Side-chain recognition between a minibinder and a DUF559 domain

The starting design was a 92-residue minibinder that set three helices and neighbouring loops against a DUF559 domain-containing protein from unclassified Eubacteriales. All structures and binding outcomes described here were computed, and none was measured experimentally.

Target sequence: MFYLEARELARKLRKEQTKSEKVFWEIVRGRKFCNLKFFRQHLIKIEYYGQERYFIADFYCEEKKIVIEIDGSIHDKTKEYDKLRDHLITTLGIKVIRIKNEELTAKEKLINTISQKLDVPLSFREGLGVSPR

Starting binder sequence: QRAARRARARRARRLFDEAMDLYAAGRATVTITLSAGAPPLSILMLDTLLDEDYIDDKGGLVPSATRTENGVEIVLYDDDDNERYRVRFTRQ

A model of the two together, with the target as the first chain:
């Protein structure tokens, strides 16, 4: 996607949340999860054969260099496109983590799953804002 | 307070879009200045940070955008009114 298309789509998606996206967002918004800043429906610039392209991450955390993708989101593509996209993103030093819809059914279980996938201790998830010694 | 923060965000978005359209077309450059201890900011993060949801969240950054002689400047302030980022677009 080129810049203007991606920007306008991302802004539309930020106004229109799926049920699954809403569950995840309410856990992480406002630095509520481990004092980490998450961006929702965030543009990531990639270079593909000398051309700039943009993709929209369901959620992005700059501080950890992690993209979170919720399976079954409305902008899902074919598996082949997803694999190429994920590869290009990892060349930027960004890890792609996929969360399945069934993993979003219980808040406590989801917090544990997110903490595990982000490699962050659970004891610090409650917005302490202080790193372990 | 809340309404004023949102109005500032809407103005900043209008000026950001104007400047970013020039930047994306290669007709402007951008400089981002960070205050000490501020994490890196990309231009794409700025687009997202200007959403009202982010402006209203605890620890959100409040923008102040102005037209300059040669472009647009957007300053992002924390809850204590300390400058965290200064973003300057300059037309070529």
């Amino acid at each position: 996607m080129f810049y203007l298309e991606a920007r306008e789509l991302a802004r539309k998606l930020r106004k229109e949340q799926t049920k699954s996206e809403k569950v995840f967002w309410e856990i992480v918004r406002g630095r509520k999860f481990c004092n980490l800043k998450f961006f929702r429906q965030h543009l990531i610039k990639i270079e593909y054969y000398g051309q700039e392209r943009y993709f929209i991450a369901d959620f992005y955390c700059e501080e950890k260099k992690i993209v979170i993708e919720i399976d079954g989101s409305i902008h899902d593509k074919t598996k082949e496109y997803d694999k190429l996209r994920d590869h290009l993103i990892t060349t930027l030093g960004i890890k792609v983590i996929r969360i399945k819809n069934e993993e979003l059914t219980a808040k406590e279980k989801l917090i544990n799953t997110i903490s595990q996938k982000l490699d962050v201790p659970l004891s610090f998830r409650e917005g302490l804002g202080v790193s372990p010694r | 307070q809340r309404a004023a923060r949102r109005a500032r965000a809407r103005r900043a978005r209008r000026l950001f879009d104007e400047a970013m359209d020039l930047y994306a077309a290669g007709r402007a450059t951008v400089t981002i200045t960070l205050s000490a201890g501020a994490p890196p900011l990309s231009i794409l993060m700025l687009d997202t940070l200007l959403d009202e949801d982010y402006i209203d969240d605890k620890g959100g950054l409040v923008p102040s955008a102005t037209r300059t002689e040669n472009g647009v400047e957007i300053v992002l302030y924390d809850d204590d009114d300390n400058e965290r980022y200064r973003v300057r677009f300059t037309r070529q």

The binder's first helix lay against a target helix bearing Tyr3, Arg7 and Arg11. Its second helix met the target's Arg14, the loop residue Phe39 and the strand residues His42 and Leu43. Its third helix and the following loop reached the target's Trp25, Arg29 and Lys37. Each design below carried one binder mutation and was compared with the template, the best design up to that point.

1. Threonine 48 to tyrosine altered a second-helix residue that rested on the target's Arg14 and Phe39 and hydrogen-bonded to its His42. In predicted binding, the variant was impaired. The ring touched Arg14, Phe39 and Arg40 but made no bond to His42, and the binder's Tyr54 lost its hold on the target's Trp25 and Arg40 backbone. Tyrosine was probably too bulky to place its hydroxyl usefully here.

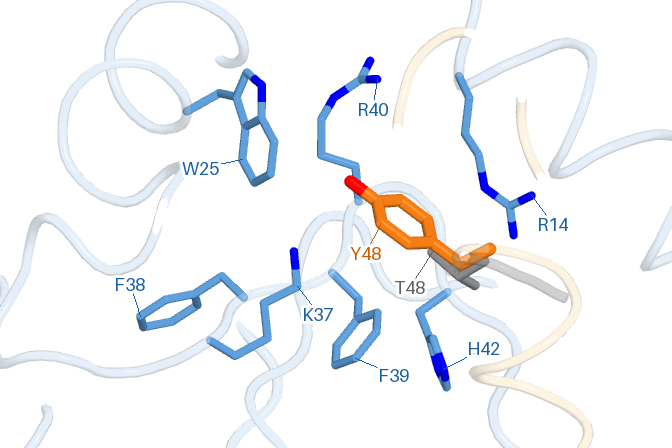
Threonine 48 to tyrosine near the target's Arg14, Phe39, Arg40 and His42, with the old side chain gray, the new one orange and target residues blue. Dashes in these pictures mark polar contacts in a single prediction; only those that persist from model to model count as bonds in the text.

2. Lysine 58 to phenylalanine changed a loop residue that only grazed the target's Gly30. Under this mutation, the modelled interface became neither stronger nor weaker. The ring found no lasting partner, and small gains and losses elsewhere may have cancelled out. The starting design remained the template.

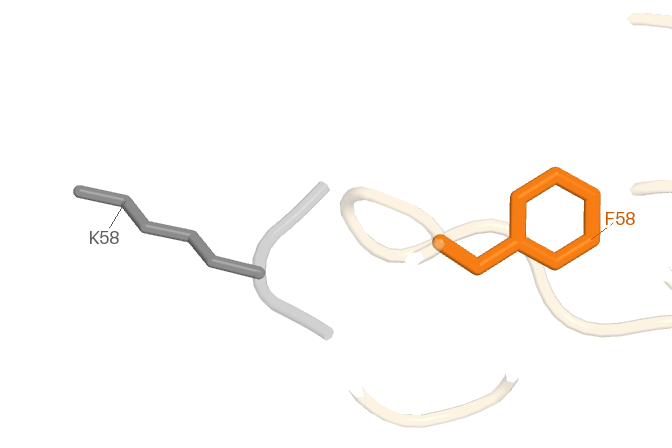
Lysine 58 to phenylalanine, with the old binder laid onto the new pose and no target residue near enough to draw.

3. Aspartate 51 to lysine reversed the charge of a loop residue that lay against the target's Arg14 in a salt bridge. Here the mutation sharply lowered predicted binding. The binder could no longer be placed with confidence, plausibly because a positive side chain now faced the arginine.

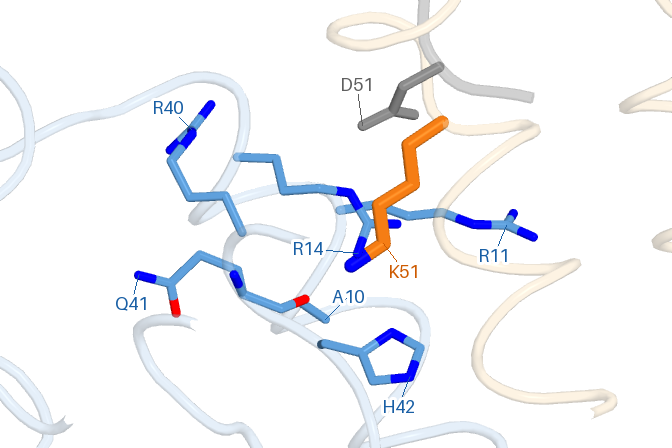
Aspartate 51 to lysine, laid onto the template's pose, near the target's Arg11, Arg14 and Arg40.

4. Aspartate 17 to glutamate lengthened a first-helix residue that formed salt bridges with the target's Arg7 and Arg11. The variant's computed binding was severely impaired, and no reliable arrangement of the complex emerged. Since the charge was preserved, the extra methylene probably put the carboxylate in the wrong place for these arginines.

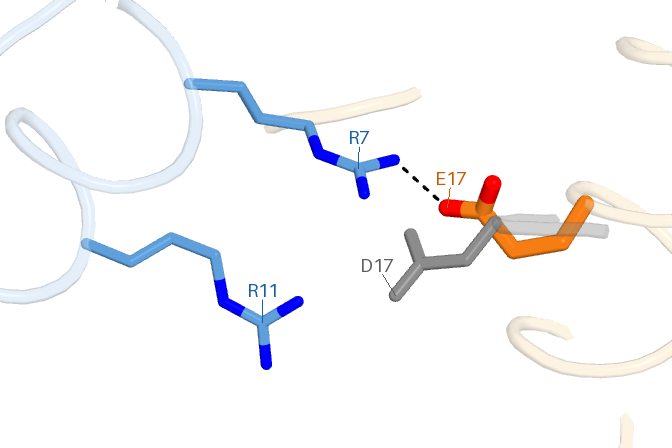
Aspartate 17 to glutamate, with the target's Arg7 and Arg11.

5. Aspartate 21 to glutamine, one helical turn along, replaced another salt-bridge partner of the target's Arg7. Under this mutation, the predicted interface became much weaker, and the binder's position was left uncertain. A longer, neutral amide presumably could not stand in for the carboxylate, although the effects of length and charge were not separated.

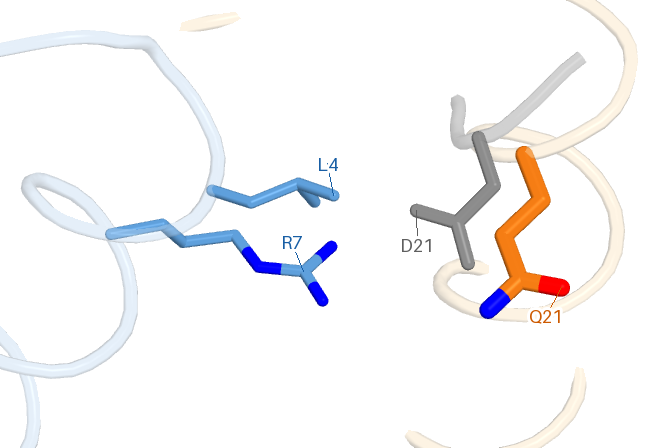
Aspartate 21 to glutamine, with the target's Leu4 and Arg7.

6. Aspartate 17 to serine put a small hydroxyl group in place of the acid that bridged the target's Arg7 and Arg11. Here the mutation lowered modelled binding, though less than glutamate had. Serine hydrogen-bonded to Arg11, and the binder's Asp47 came to rest against Arg7. A short polar residue apparently fitted the site but only partly replaced the ionic attraction.

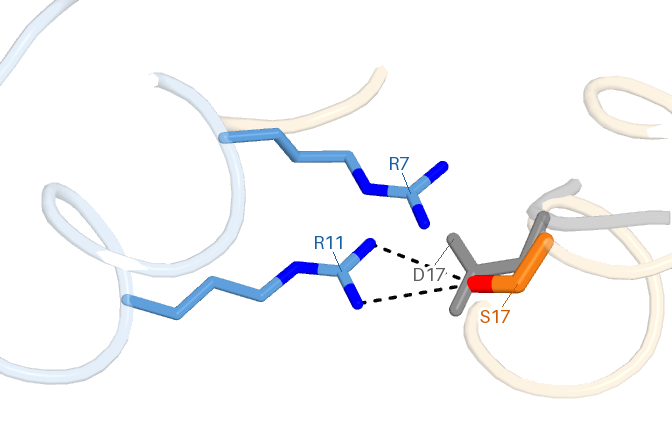
Aspartate 17 to serine, with the target's Arg7 and Arg11.

7. Alanine 36 to asparagine changed a loop residue with no persistent contact to the target. In predicted binding, the variant was essentially unchanged. Asparagine also stayed clear of the target, so it probably had little to add or disturb.

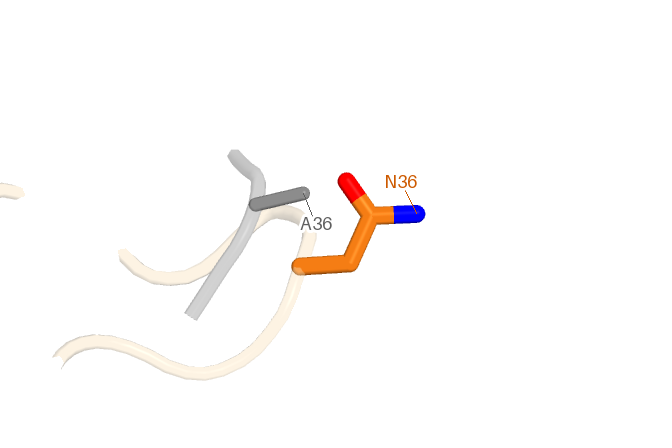
Alanine 36 to asparagine, with no target residue close enough to be shown.

8. Aspartate 17 to glutamine set an amide at the site of the salt bridges to the target's Arg7 and Arg11. Under this mutation, the computed interface became far weaker, with no dependable docking of the binder. Glutamine had the length of glutamate and, like serine, no charge, so it seemed to combine their drawbacks.

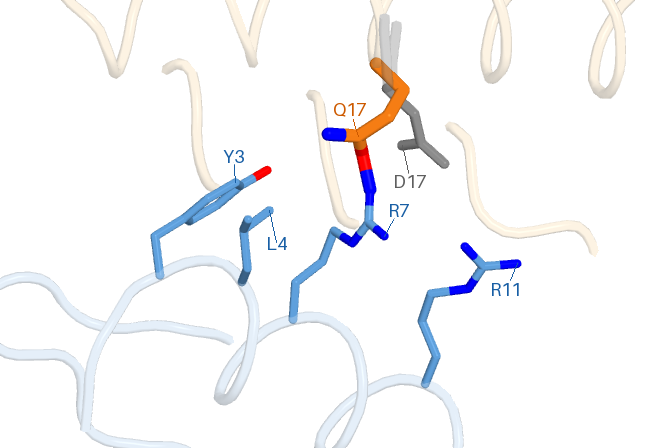
Aspartate 17 to glutamine, with the target's Tyr3, Leu4, Arg7 and Arg11.

9. Aspartate 53 to glutamate extended a third-helix residue that only brushed the target's Arg29 and Arg40. Here the mutation kept predicted binding about steady. Glutamate leaned on the target's Trp25 and formed a salt bridge with Arg40, but the cost of ordering a flexible side chain may have offset these contacts. The mutation was not carried forward.

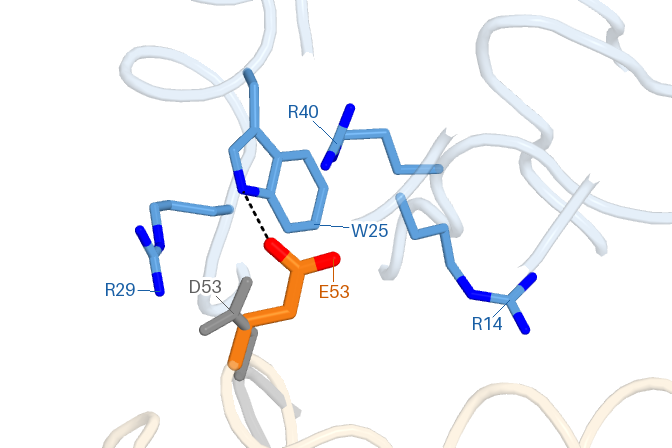
Aspartate 53 to glutamate, with the target's Trp25, Arg29 and Arg40.

10. Threonine 48 to glutamine returned to the residue that touched the target's Arg14 and Phe39 and hydrogen-bonded to its His42. The variant's predicted binding was improved. Glutamine kept those contacts and added a hydrogen bond to the backbone of the target's Arg40, while the binder's Arg13 no longer sat close to the like-charged target Arg14. A slender side chain ending in an amide probably reached polar partners that threonine and tyrosine could not satisfy together. This design became the template.

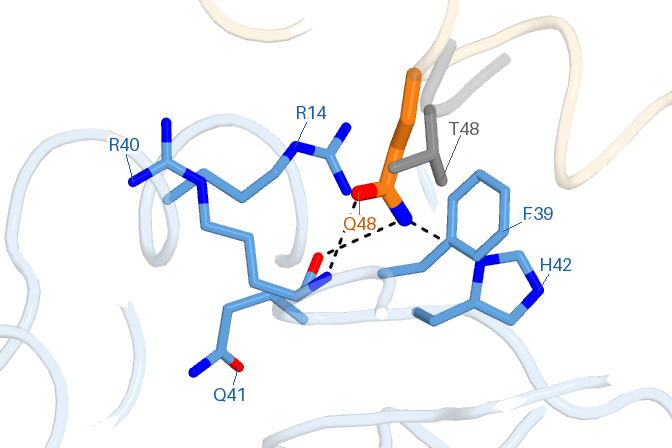
Threonine 48 to glutamine, with the target's Arg14, Phe39, Arg40 and His42.

11. Glutamine 48 to leucine exchanged the amide that bonded to the target's His42 and Arg40 backbone for a hydrocarbon of similar size. Under this mutation, the modelled interface became much weaker, and no trustworthy placement was found. Leucine cannot form side-chain hydrogen bonds, which suggested that the site needed polar recognition as well as filling. Glutamine was retained.

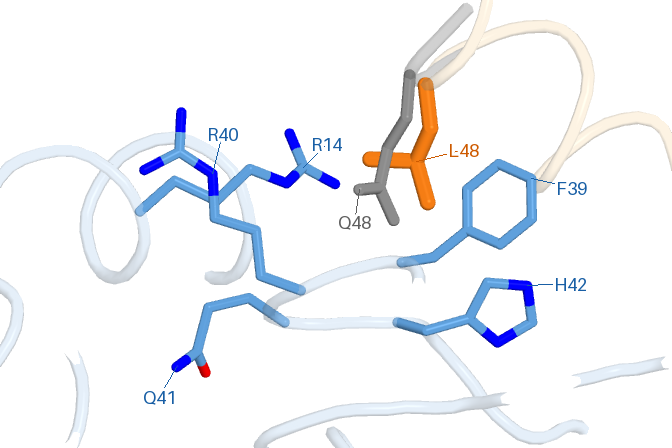
Glutamine 48 to leucine, with the target's Arg14, Phe39, Arg40 and His42.

12. Leucine 44 to phenylalanine enlarged a second-helix residue that nestled against the target's strand residues Leu43 and Tyr54. Here the mutation left predicted binding about level. The ring kept these neighbours and also reached the target's Tyr3 and Lys45, while the binder's Pro40 touched the target's Glu62. The patch apparently accepted a larger hydrophobe without rewarding it, and leucine stayed in the template.

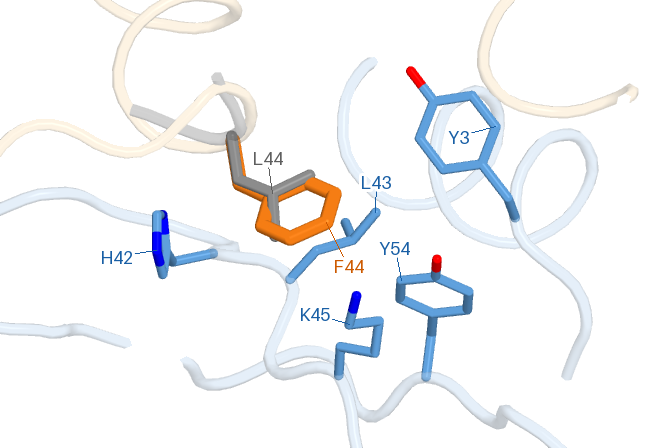
Leucine 44 to phenylalanine, with the target's Tyr3, Leu43, Lys45 and Tyr54.

13. Aspartate 47 to leucine removed a second-helix acid that formed salt bridges with the target's Arg11 and Arg14. The variant's computed binding was greatly impaired. Leucine merely lay against the target's Arg7, and the binder's Tyr54 lost a hydrogen bond to the backbone of the target's Phe38. Nonpolar contact was probably a poor substitute for a negative charge among the arginines.

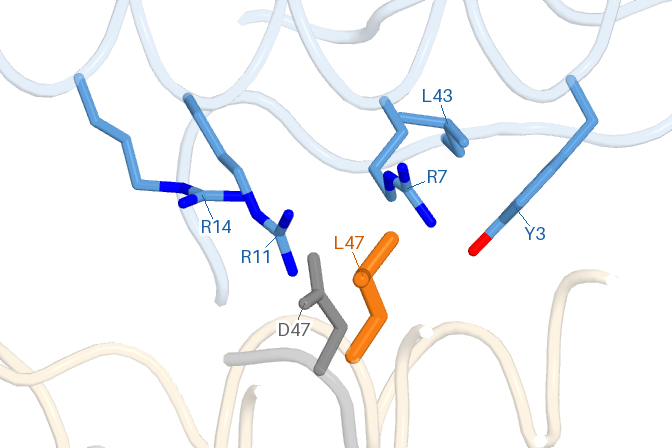
Aspartate 47 to leucine, with the target's Arg7, Arg11 and Arg14.

14. Leucine 44 to histidine brought a polar ring to the residue seated on the target's Leu43 and Tyr54. Under this mutation, the predicted interface became weaker. Histidine touched the same residues and the target's Tyr3, but gained no hydrogen bond. Because phenylalanine had been tolerated, the likely cause was the ring's polarity in a largely hydrophobic patch.

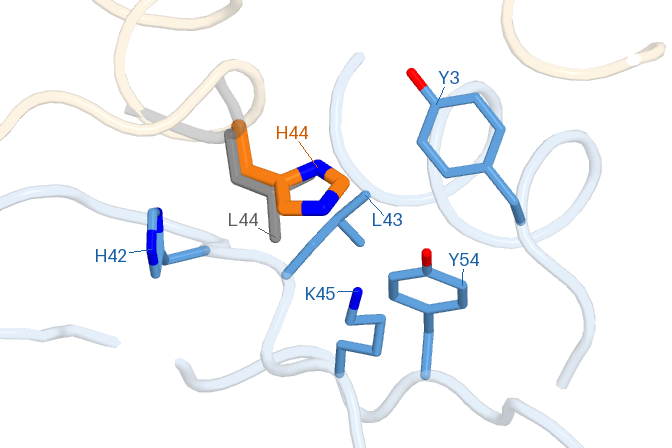
Leucine 44 to histidine, with the target's Tyr3, Leu43 and Tyr54.

15. Lysine 58 to leucine revisited the loop residue that skimmed the target's Gly30. Here the mutation greatly lowered modelled binding. Leucine made no steady contact, and elsewhere the binder's Arg13, Asp47 and Tyr54 lost contacts with the target's Arg11, Arg14 and Lys37, respectively. Phenylalanine had caused some of the same losses in the earlier template without a penalty, so the contacts did not explain this result.

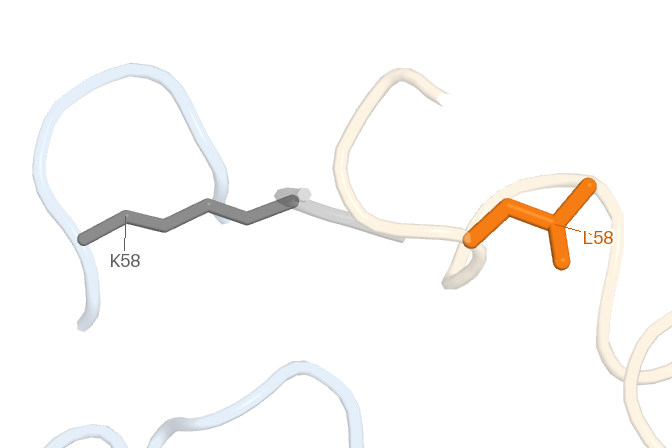
Lysine 58 to leucine, with the old binder laid onto the new pose and no target residue within drawing range.

16. Alanine 24 to valine enlarged a first-helix residue that rested on the target's Tyr3. In predicted binding, the variant was improved. Valine kept the same partner, and its branched side chain probably covered the aromatic ring more fully. The gain came even though the binder's Asp47 lost its salt bridge to the target's Arg14 and the binder's Tyr54 its bond to the target's Phe38 backbone. This design became the template.

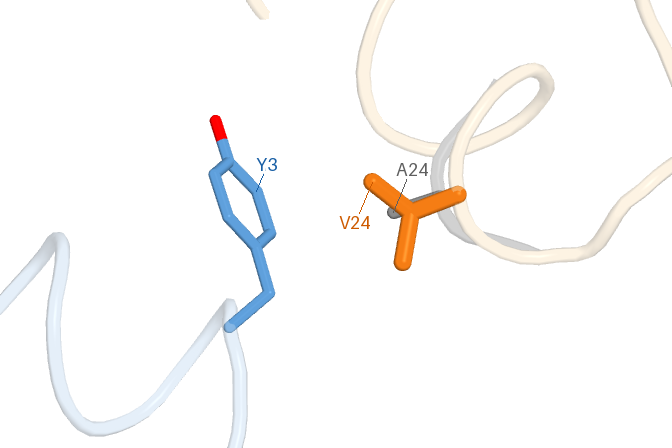
Alanine 24 to valine, with the target's Tyr3.

17. Aspartate 17 to leucine placed a nonpolar residue of similar shape where the acid had paired with the target's Arg7 and Arg11. Under this mutation, the computed interface became far weaker. Leucine only leaned on Arg7, and the return of the salt bridge between the binder's Asp47 and the target's Arg14 did not compensate. Together, the substitutions at this position suggested that both a short reach and a negative charge mattered.

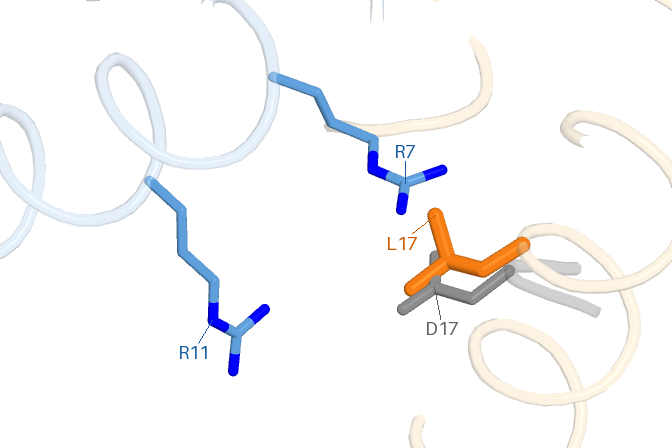
Aspartate 17 to leucine, with the target's Arg7 and Arg11.

The best design overall was design 16, which combined threonine 48 to glutamine with alanine 24 to valine. It was predicted to bind far better than the starting design, and its interface was modelled with confidence.

Final binder sequence: QRAARRARARRARRLFDEAMDLYVAGRATVTITLSAGAPPLSILMLDQLLDEDYIDDKGGLVPSATRTENGVEIVLYDDDDNERYRVRFTRQ

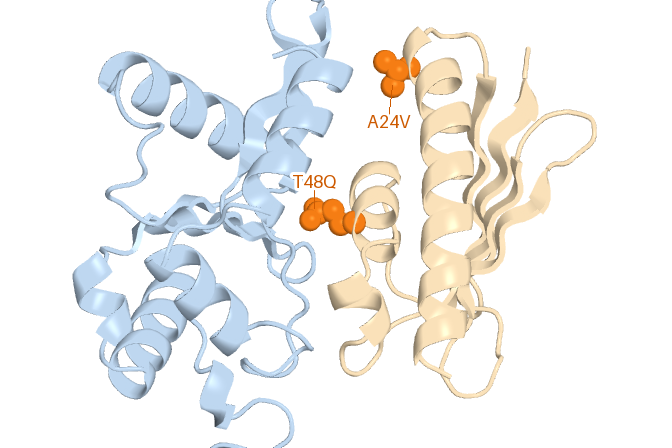
The final complex, with the target pale blue, the binder pale orange and the side chains that differ from the start as orange spheres.

The predictions favored a binder that met the target's Arg7 and Arg11 with aspartates at positions 17, 21 and 47. They also favored keeping the binder's Asp51 near the target's Arg14, although that salt bridge was absent from the final model. Position 48 was best served by glutamine, which hydrogen-bonded to the target's His42 and Arg40 backbone. Nonpolar residues suited the remaining patches: valine at 24 against the target's Tyr3, and leucine or phenylalanine at 44 against its Leu43 and Tyr54. The binder's Met20, Met45, Leu49, Tyr54 and Asp57 also held contacts throughout from the starting model to the final one, but were never varied. The predictions disfavored neutralizing the aspartates at 17, 21 and 47, lengthening the one at 17, and placing a positive charge at 51. They likewise argued against tyrosine or leucine at 48, histidine at 44 and, for no evident reason, leucine at 58.